Substitutions in a minibinder against a phosphoglycerate mutase family protein

The target, a phosphoglycerate mutase family protein from Actinomycetes: MSAPAVRTLYLVRHGEADALGQLTDVGRDQCRRLAGRFAGVPLDVIWHSPLPRAVESAASIADLLPRPLLDEAPELVDHVPFVPQPEDRSGAWTGFFDGYTAAEAAAGLQAARALTARFARPPSPGQRSTHELLVTHAYPVAWLLREFLGAPPAAWLSLSAIANTGVSVVELAQEEPPIVRCVNERSHLQLAAATGGRP

The starting design, a 75-residue minibinder: SERRIILNLYDQMRHHIRDPEARRRLERIVRESRGNVREFLRRQEEDPIIRRNLEQILRSDQDFRKGFEEIARAY

The site combined nonpolar patches at target A19, L20 and P50 to P52 with a polar region around R13, H14, R53 and D78, and extended past H79 to Y100 and E104. Binder helix 1 lay against target L20 and the proline patch, helix 4 ran from target E104 to H79, and the following loop and helix 5 faced the polar region. All structures and effects on binding described here came from computational prediction, not from laboratory measurement.

The first variant carried H15→Q in helix 1, where the histidine rested against target P50 and L51. Predicted affinity fell, and the starting design remained the incumbent, the best design so far. The variant could not be placed reliably on the target, but a flexible amide probably covered this nonpolar patch less well than a flat ring.

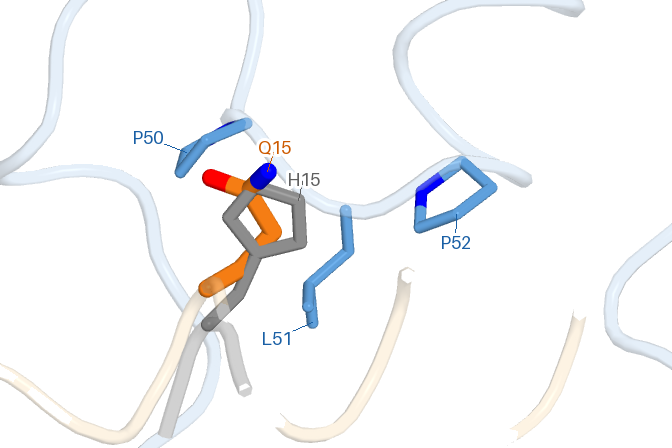
Binder H15→Q is shown with the old side chain in gray, the new one in orange and target P50, L51 and P52 in blue. The close-ups each come from a single predicted structure, whose polar contacts are dashed; only those that persist from model to model count as bonds in the text.

Also in helix 1, N8→A replaced an asparagine that lay against target L20. Predicted affinity rose sharply, and this variant became the incumbent. Alanine kept the L20 contact. Elsewhere, binder Q62 gained a hydrogen bond to target Y139, binder Q12 lost one to target R53, and binder D63 came near the like-charged target D78. A likely benefit was the removal of a polar amide, which is costly to strip of water beside a leucine.

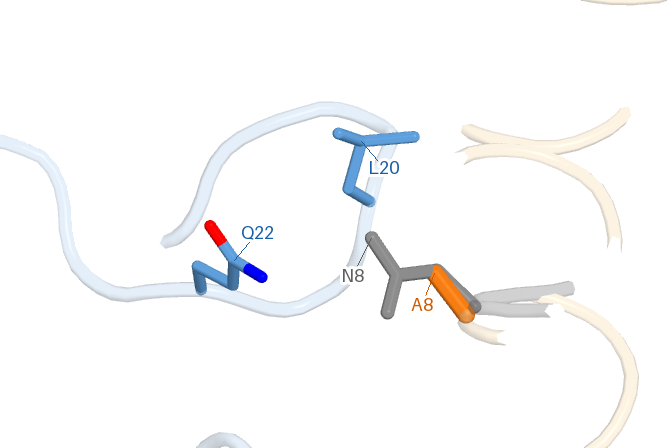
Binder N8→A appears with target L20 and Q22.

D11→M exchanged a helix 1 aspartate touching target P52 for a long nonpolar residue. There was a large fall in predicted affinity. Methionine only grazed P52, and binder H15 lost a hydrogen bond to the backbone of target P50. Removing the carboxylate may have unsettled this stretch of helix without adding useful packing.

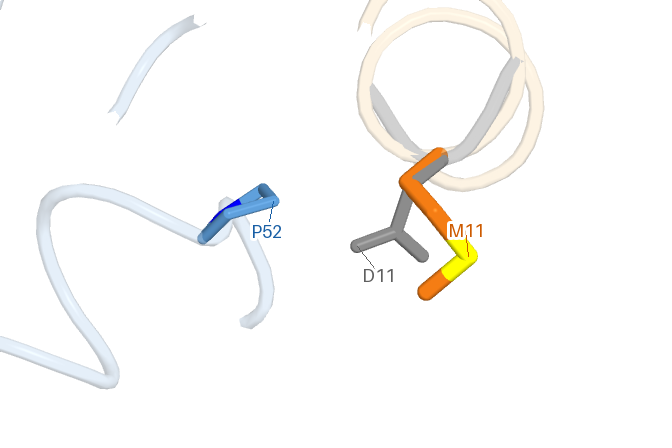
Binder D11→M is drawn beside target P52.

In helix 5, G67→V put a branched side chain on a glycine that just brushed target A19. Predicted affinity fell steeply. No dependable bound arrangement emerged, possibly because the helix passed too close to the target to accommodate valine.

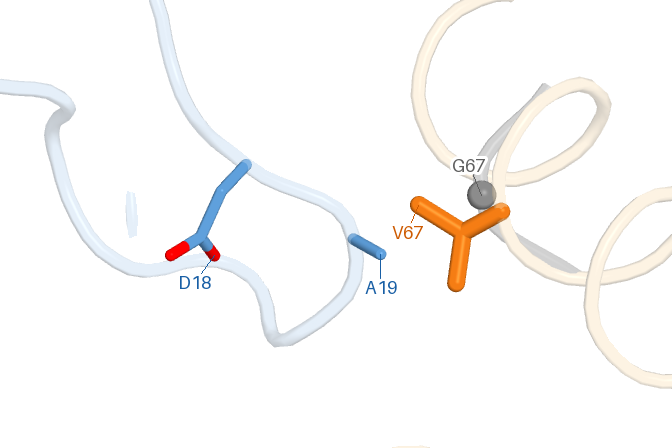
Binder G67→V is shown with target D18 and A19.

D61→Y altered the binder's loop between helices 4 and 5. The aspartate formed a salt bridge with target R53 while lying against target D78, a residue of the same charge. Predicted affinity fell far below the incumbent's, and the binder's placement became uncertain. Losing the salt bridge probably outweighed any relief from repulsion.

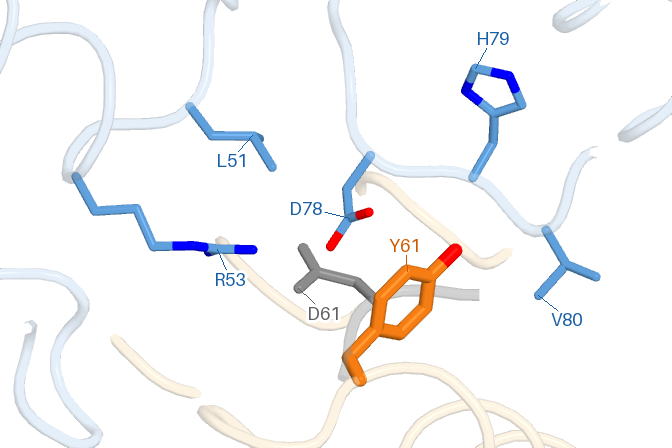
Binder D61→Y appears among target L51, R53, D78, H79 and V80.

At the end of helix 4, S60→A removed the hydroxyl from a serine in contact with target H79. Predicted affinity rose, so the substitution joined N8→A in the incumbent. Alanine still touched H79, although binder Q62 lost its hydrogen bond to target Y139. A methyl group plausibly suited this confined spot, and alanine also favors a helix more than serine does.

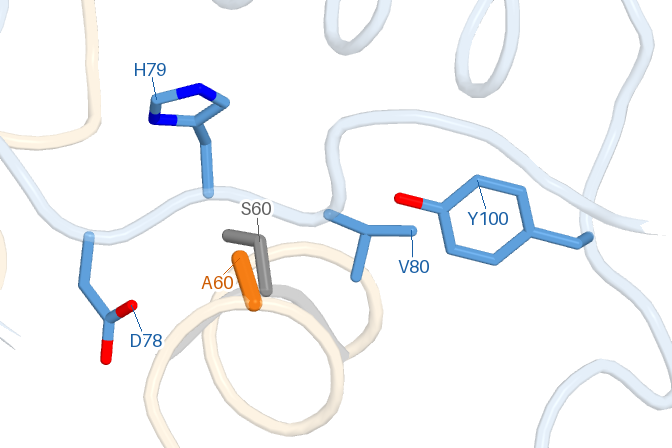
Binder S60→A is shown with target D78, H79, V80 and Y100.

D11→E lengthened the aspartate, which had only marginal contact with target P52 in this incumbent, while keeping its charge. Predicted affinity was essentially unchanged, and aspartate stayed. Glutamate made fuller contact with P52, to no evident benefit. Set beside the methionine result, this suggested that charge or polarity mattered more here than length.

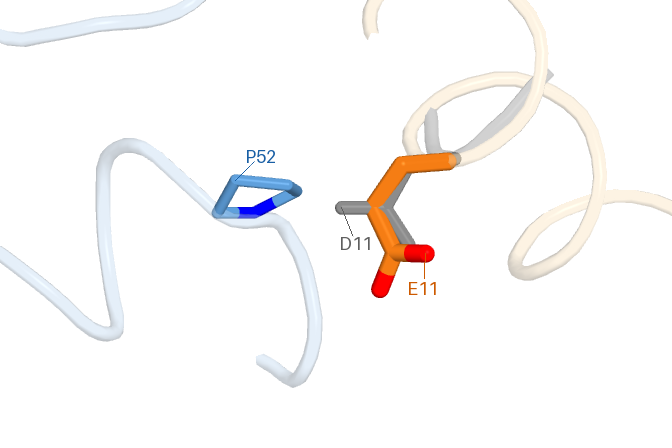
Binder D11→E is drawn next to target P52.

D61→Q placed a neutral amide where the loop aspartate paired with target R53 and touched D78. Predicted affinity fell heavily, with no trustworthy model of the complex. Glutamine is polar and smaller than tyrosine, so the missing negative charge looked a better explanation than bulk alone.

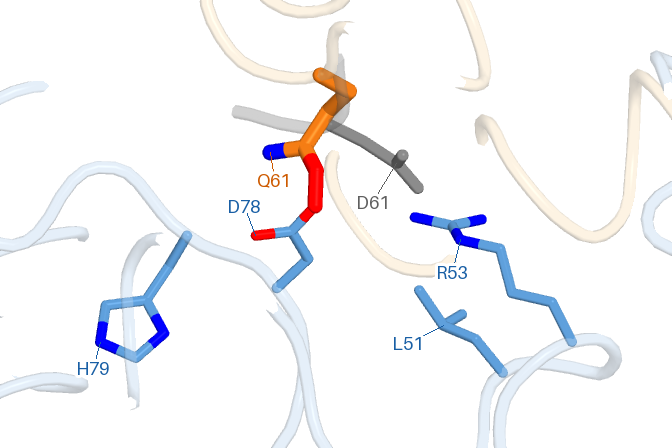
Binder D61→Q appears with target L51, R53, D78 and H79.

Q12→M changed a helix 1 glutamine that touched target P52 and hydrogen-bonded to the backbone of L20. The variant showed a steep fall in predicted affinity. Methionine lay against target L20, G21 and P52 but could not supply the hydrogen bond. Broader contact apparently did not compensate for leaving a backbone polar group without its partner.

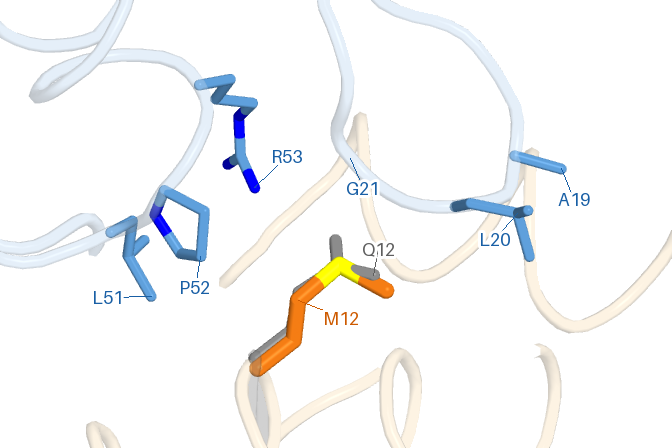
Binder Q12→M is shown among target A19 to G21 and L51 to R53.

In helix 5, D63→S replaced an aspartate that formed salt bridges with target R13 and R53 and a hydrogen bond with H14. Predicted affinity fell sharply. The prediction gave no clear position for the binder, and a short, neutral serine was presumably unable to hold the arginines as a carboxylate had.

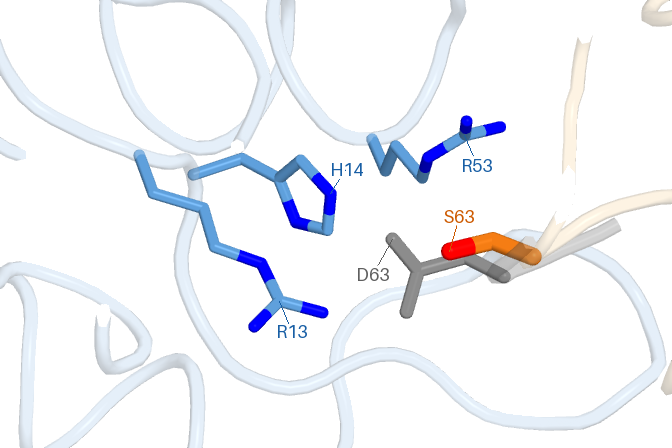
Binder D63→S appears with target R13, H14 and R53.

A60→G removed the binder methyl group that rested on target H79. Predicted affinity fell. Glycine made a backbone-to-backbone hydrogen bond with H79, and binder D63 settled against target H14. These gains probably did not offset the lost methyl contact and the greater flexibility at the helix end.

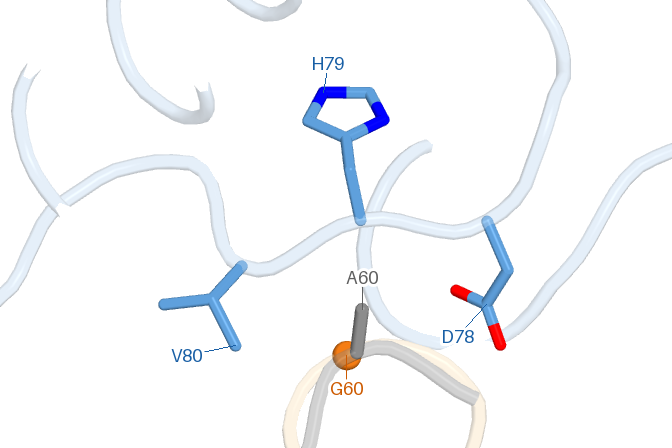
Binder A60→G is drawn with target D78, H79 and V80.

A60→L enlarged the same side chain beside target H79. The fall in predicted affinity was large. Leucine reached target H79, V80 and Y139, but binder D61 lost contact with target D78. The extra bulk may have pushed the neighboring binder loop out of position.

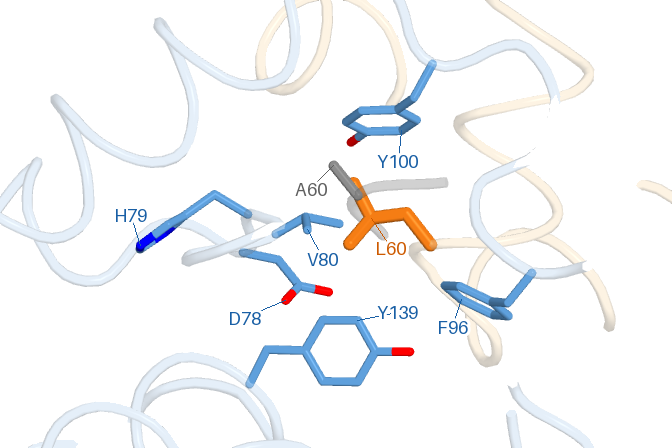
Binder A60→L is shown among target D78, H79, V80, F96, Y100 and Y139.

Back in helix 1, A8→G trimmed the alanine lying on target L20. Predicted affinity held about level, and the incumbent kept alanine. Glycine scarcely reached L20, while binder Q12 gained a hydrogen bond to the backbone of target A19. The earlier gain here therefore seemed to owe more to removing asparagine than to alanine's own packing.

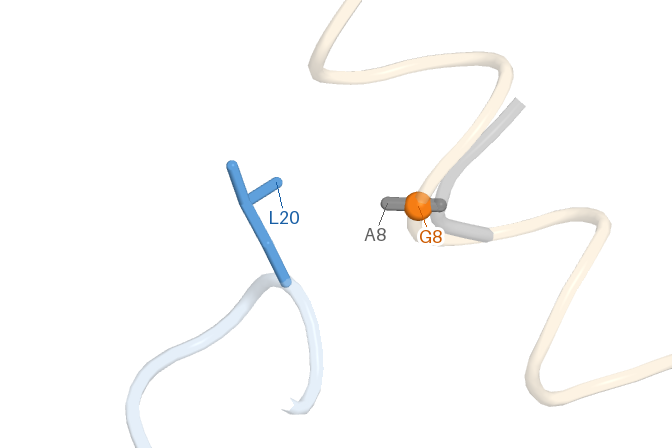
Binder A8→G appears beside target L20.

G67→A added just a methyl group to the helix 5 glycine that skimmed target A19. Predicted affinity fell, though less than with valine. Alanine made contact with A19, but binder Q12 lost its hydrogen bond to the backbone of target L20. A penalty that grew with size suggested that side chains here interfered with the binder's close approach.

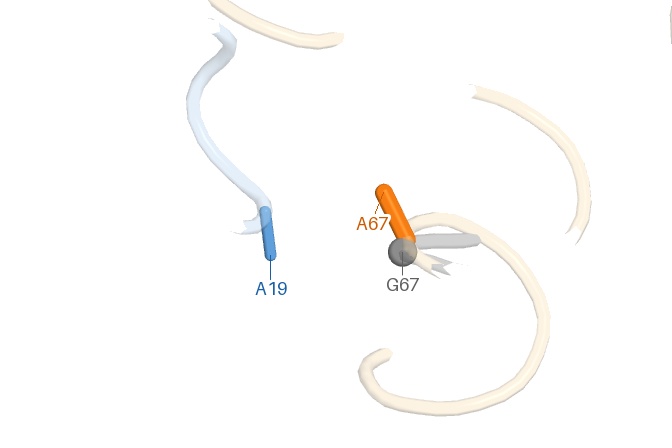
Binder G67→A is drawn with target A19.

I5→M swapped a helix 1 isoleucine resting on target L20 for an unbranched nonpolar residue. No appreciable change in predicted affinity followed, and isoleucine was retained. Methionine touched the same leucine, so either hydrophobic shape appeared adequate.

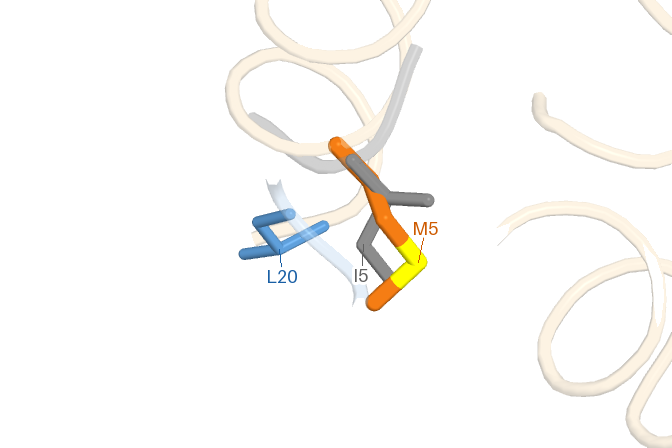
Binder I5→M is shown next to target L20.

In helix 4, Q56→A shortened a glutamine that lay against target E104. Predicted affinity rose, and the substitution was carried forward with N8→A/S60→A. Alanine kept the E104 contact, while binder R59 lost its salt bridge to that residue. The contacts did not explain the gain, although alanine's preference for helices may have contributed.

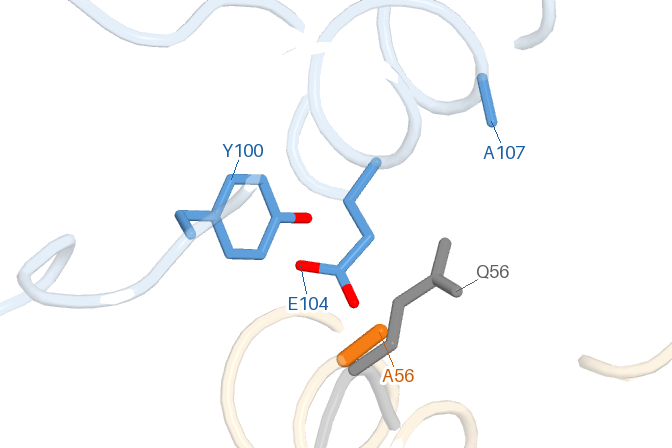
Binder Q56→A appears with target Y100, E104 and A107.

A60→V introduced a branched side chain where the binder's alanine met target H79. Predicted affinity fell by a wide margin. Valine touched target Y100 instead. Binder R59 gained contact with target G99 and regained its salt bridge to E104, but lost a hydrogen bond to the D98 backbone. Binder Q62 reached target F96, while binder H16 and A56 parted from target D78 and E104, respectively. As with leucine, a group larger than a methyl seemed to shift the interface unfavorably.

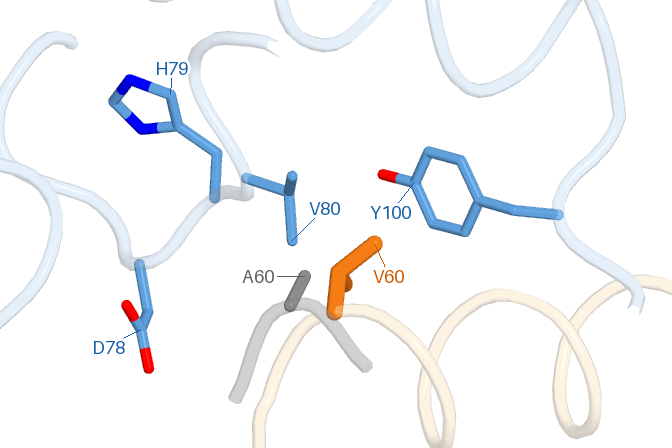
Binder A60→V is drawn with target D78, H79, V80 and Y100.

D61→T put a neutral residue of similar size in place of the loop aspartate that bridged to target R53 beside D78. Predicted affinity fell greatly, and the bound arrangement was again unresolved. Tyrosine, glutamine and threonine differed in shape but all lacked the charge, which pointed to the salt bridge as the common loss.

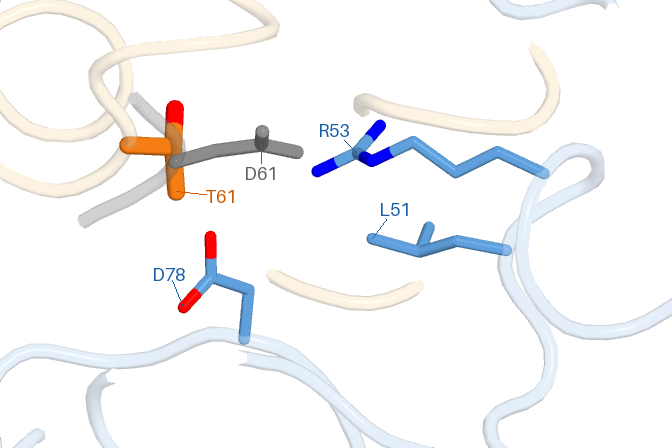
Binder D61→T is shown with target L51, R53 and D78.

The best design overall was N8→A/Q56→A/S60→A. Its predicted affinity was far above that of the start, and its interface was modelled with confidence.

Its sequence: SERRIILALYDQMRHHIRDPEARRRLERIVRESRGNVREFLRRQEEDPIIRRNLEAILRADQDFRKGFEEIARAY

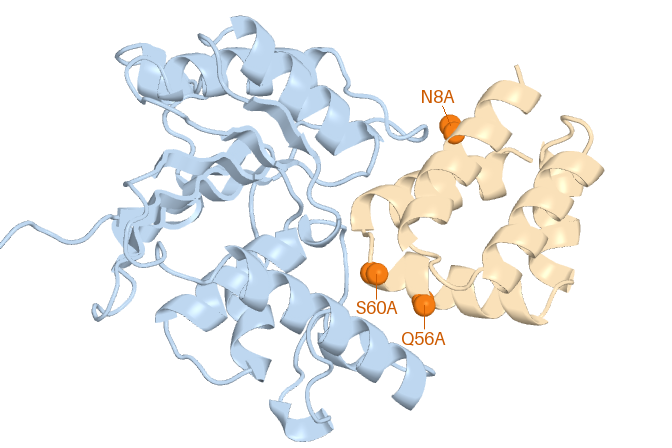
The whole final complex is shown with the target in pale blue, the binder in pale orange and the side chains that differ from the start as orange spheres.

The predictions favored a binder with aspartates at 61 and 63, the first paired with target R53 and the second with target R13, H14 and R53. Along binder helix 1, they favored Q12 and H15, which hydrogen-bonded to the target backbone at L20 and P50, and an acidic residue at 11. Facing target L20, isoleucine or methionine served at binder position 5, and alanine or glycine at 8.

Elsewhere on the binder, the predictions preferred small residues: alanine at 56 against target E104, alanine at 60 against target H79, and glycine at 67 beside target A19. The changes to avoid were neutralizing the acids at 11, 61 and 63, replacing the ring at 15, trading the hydrogen bond at 12 for nonpolar contact, going larger or smaller than alanine at 60, and adding a side chain at 67.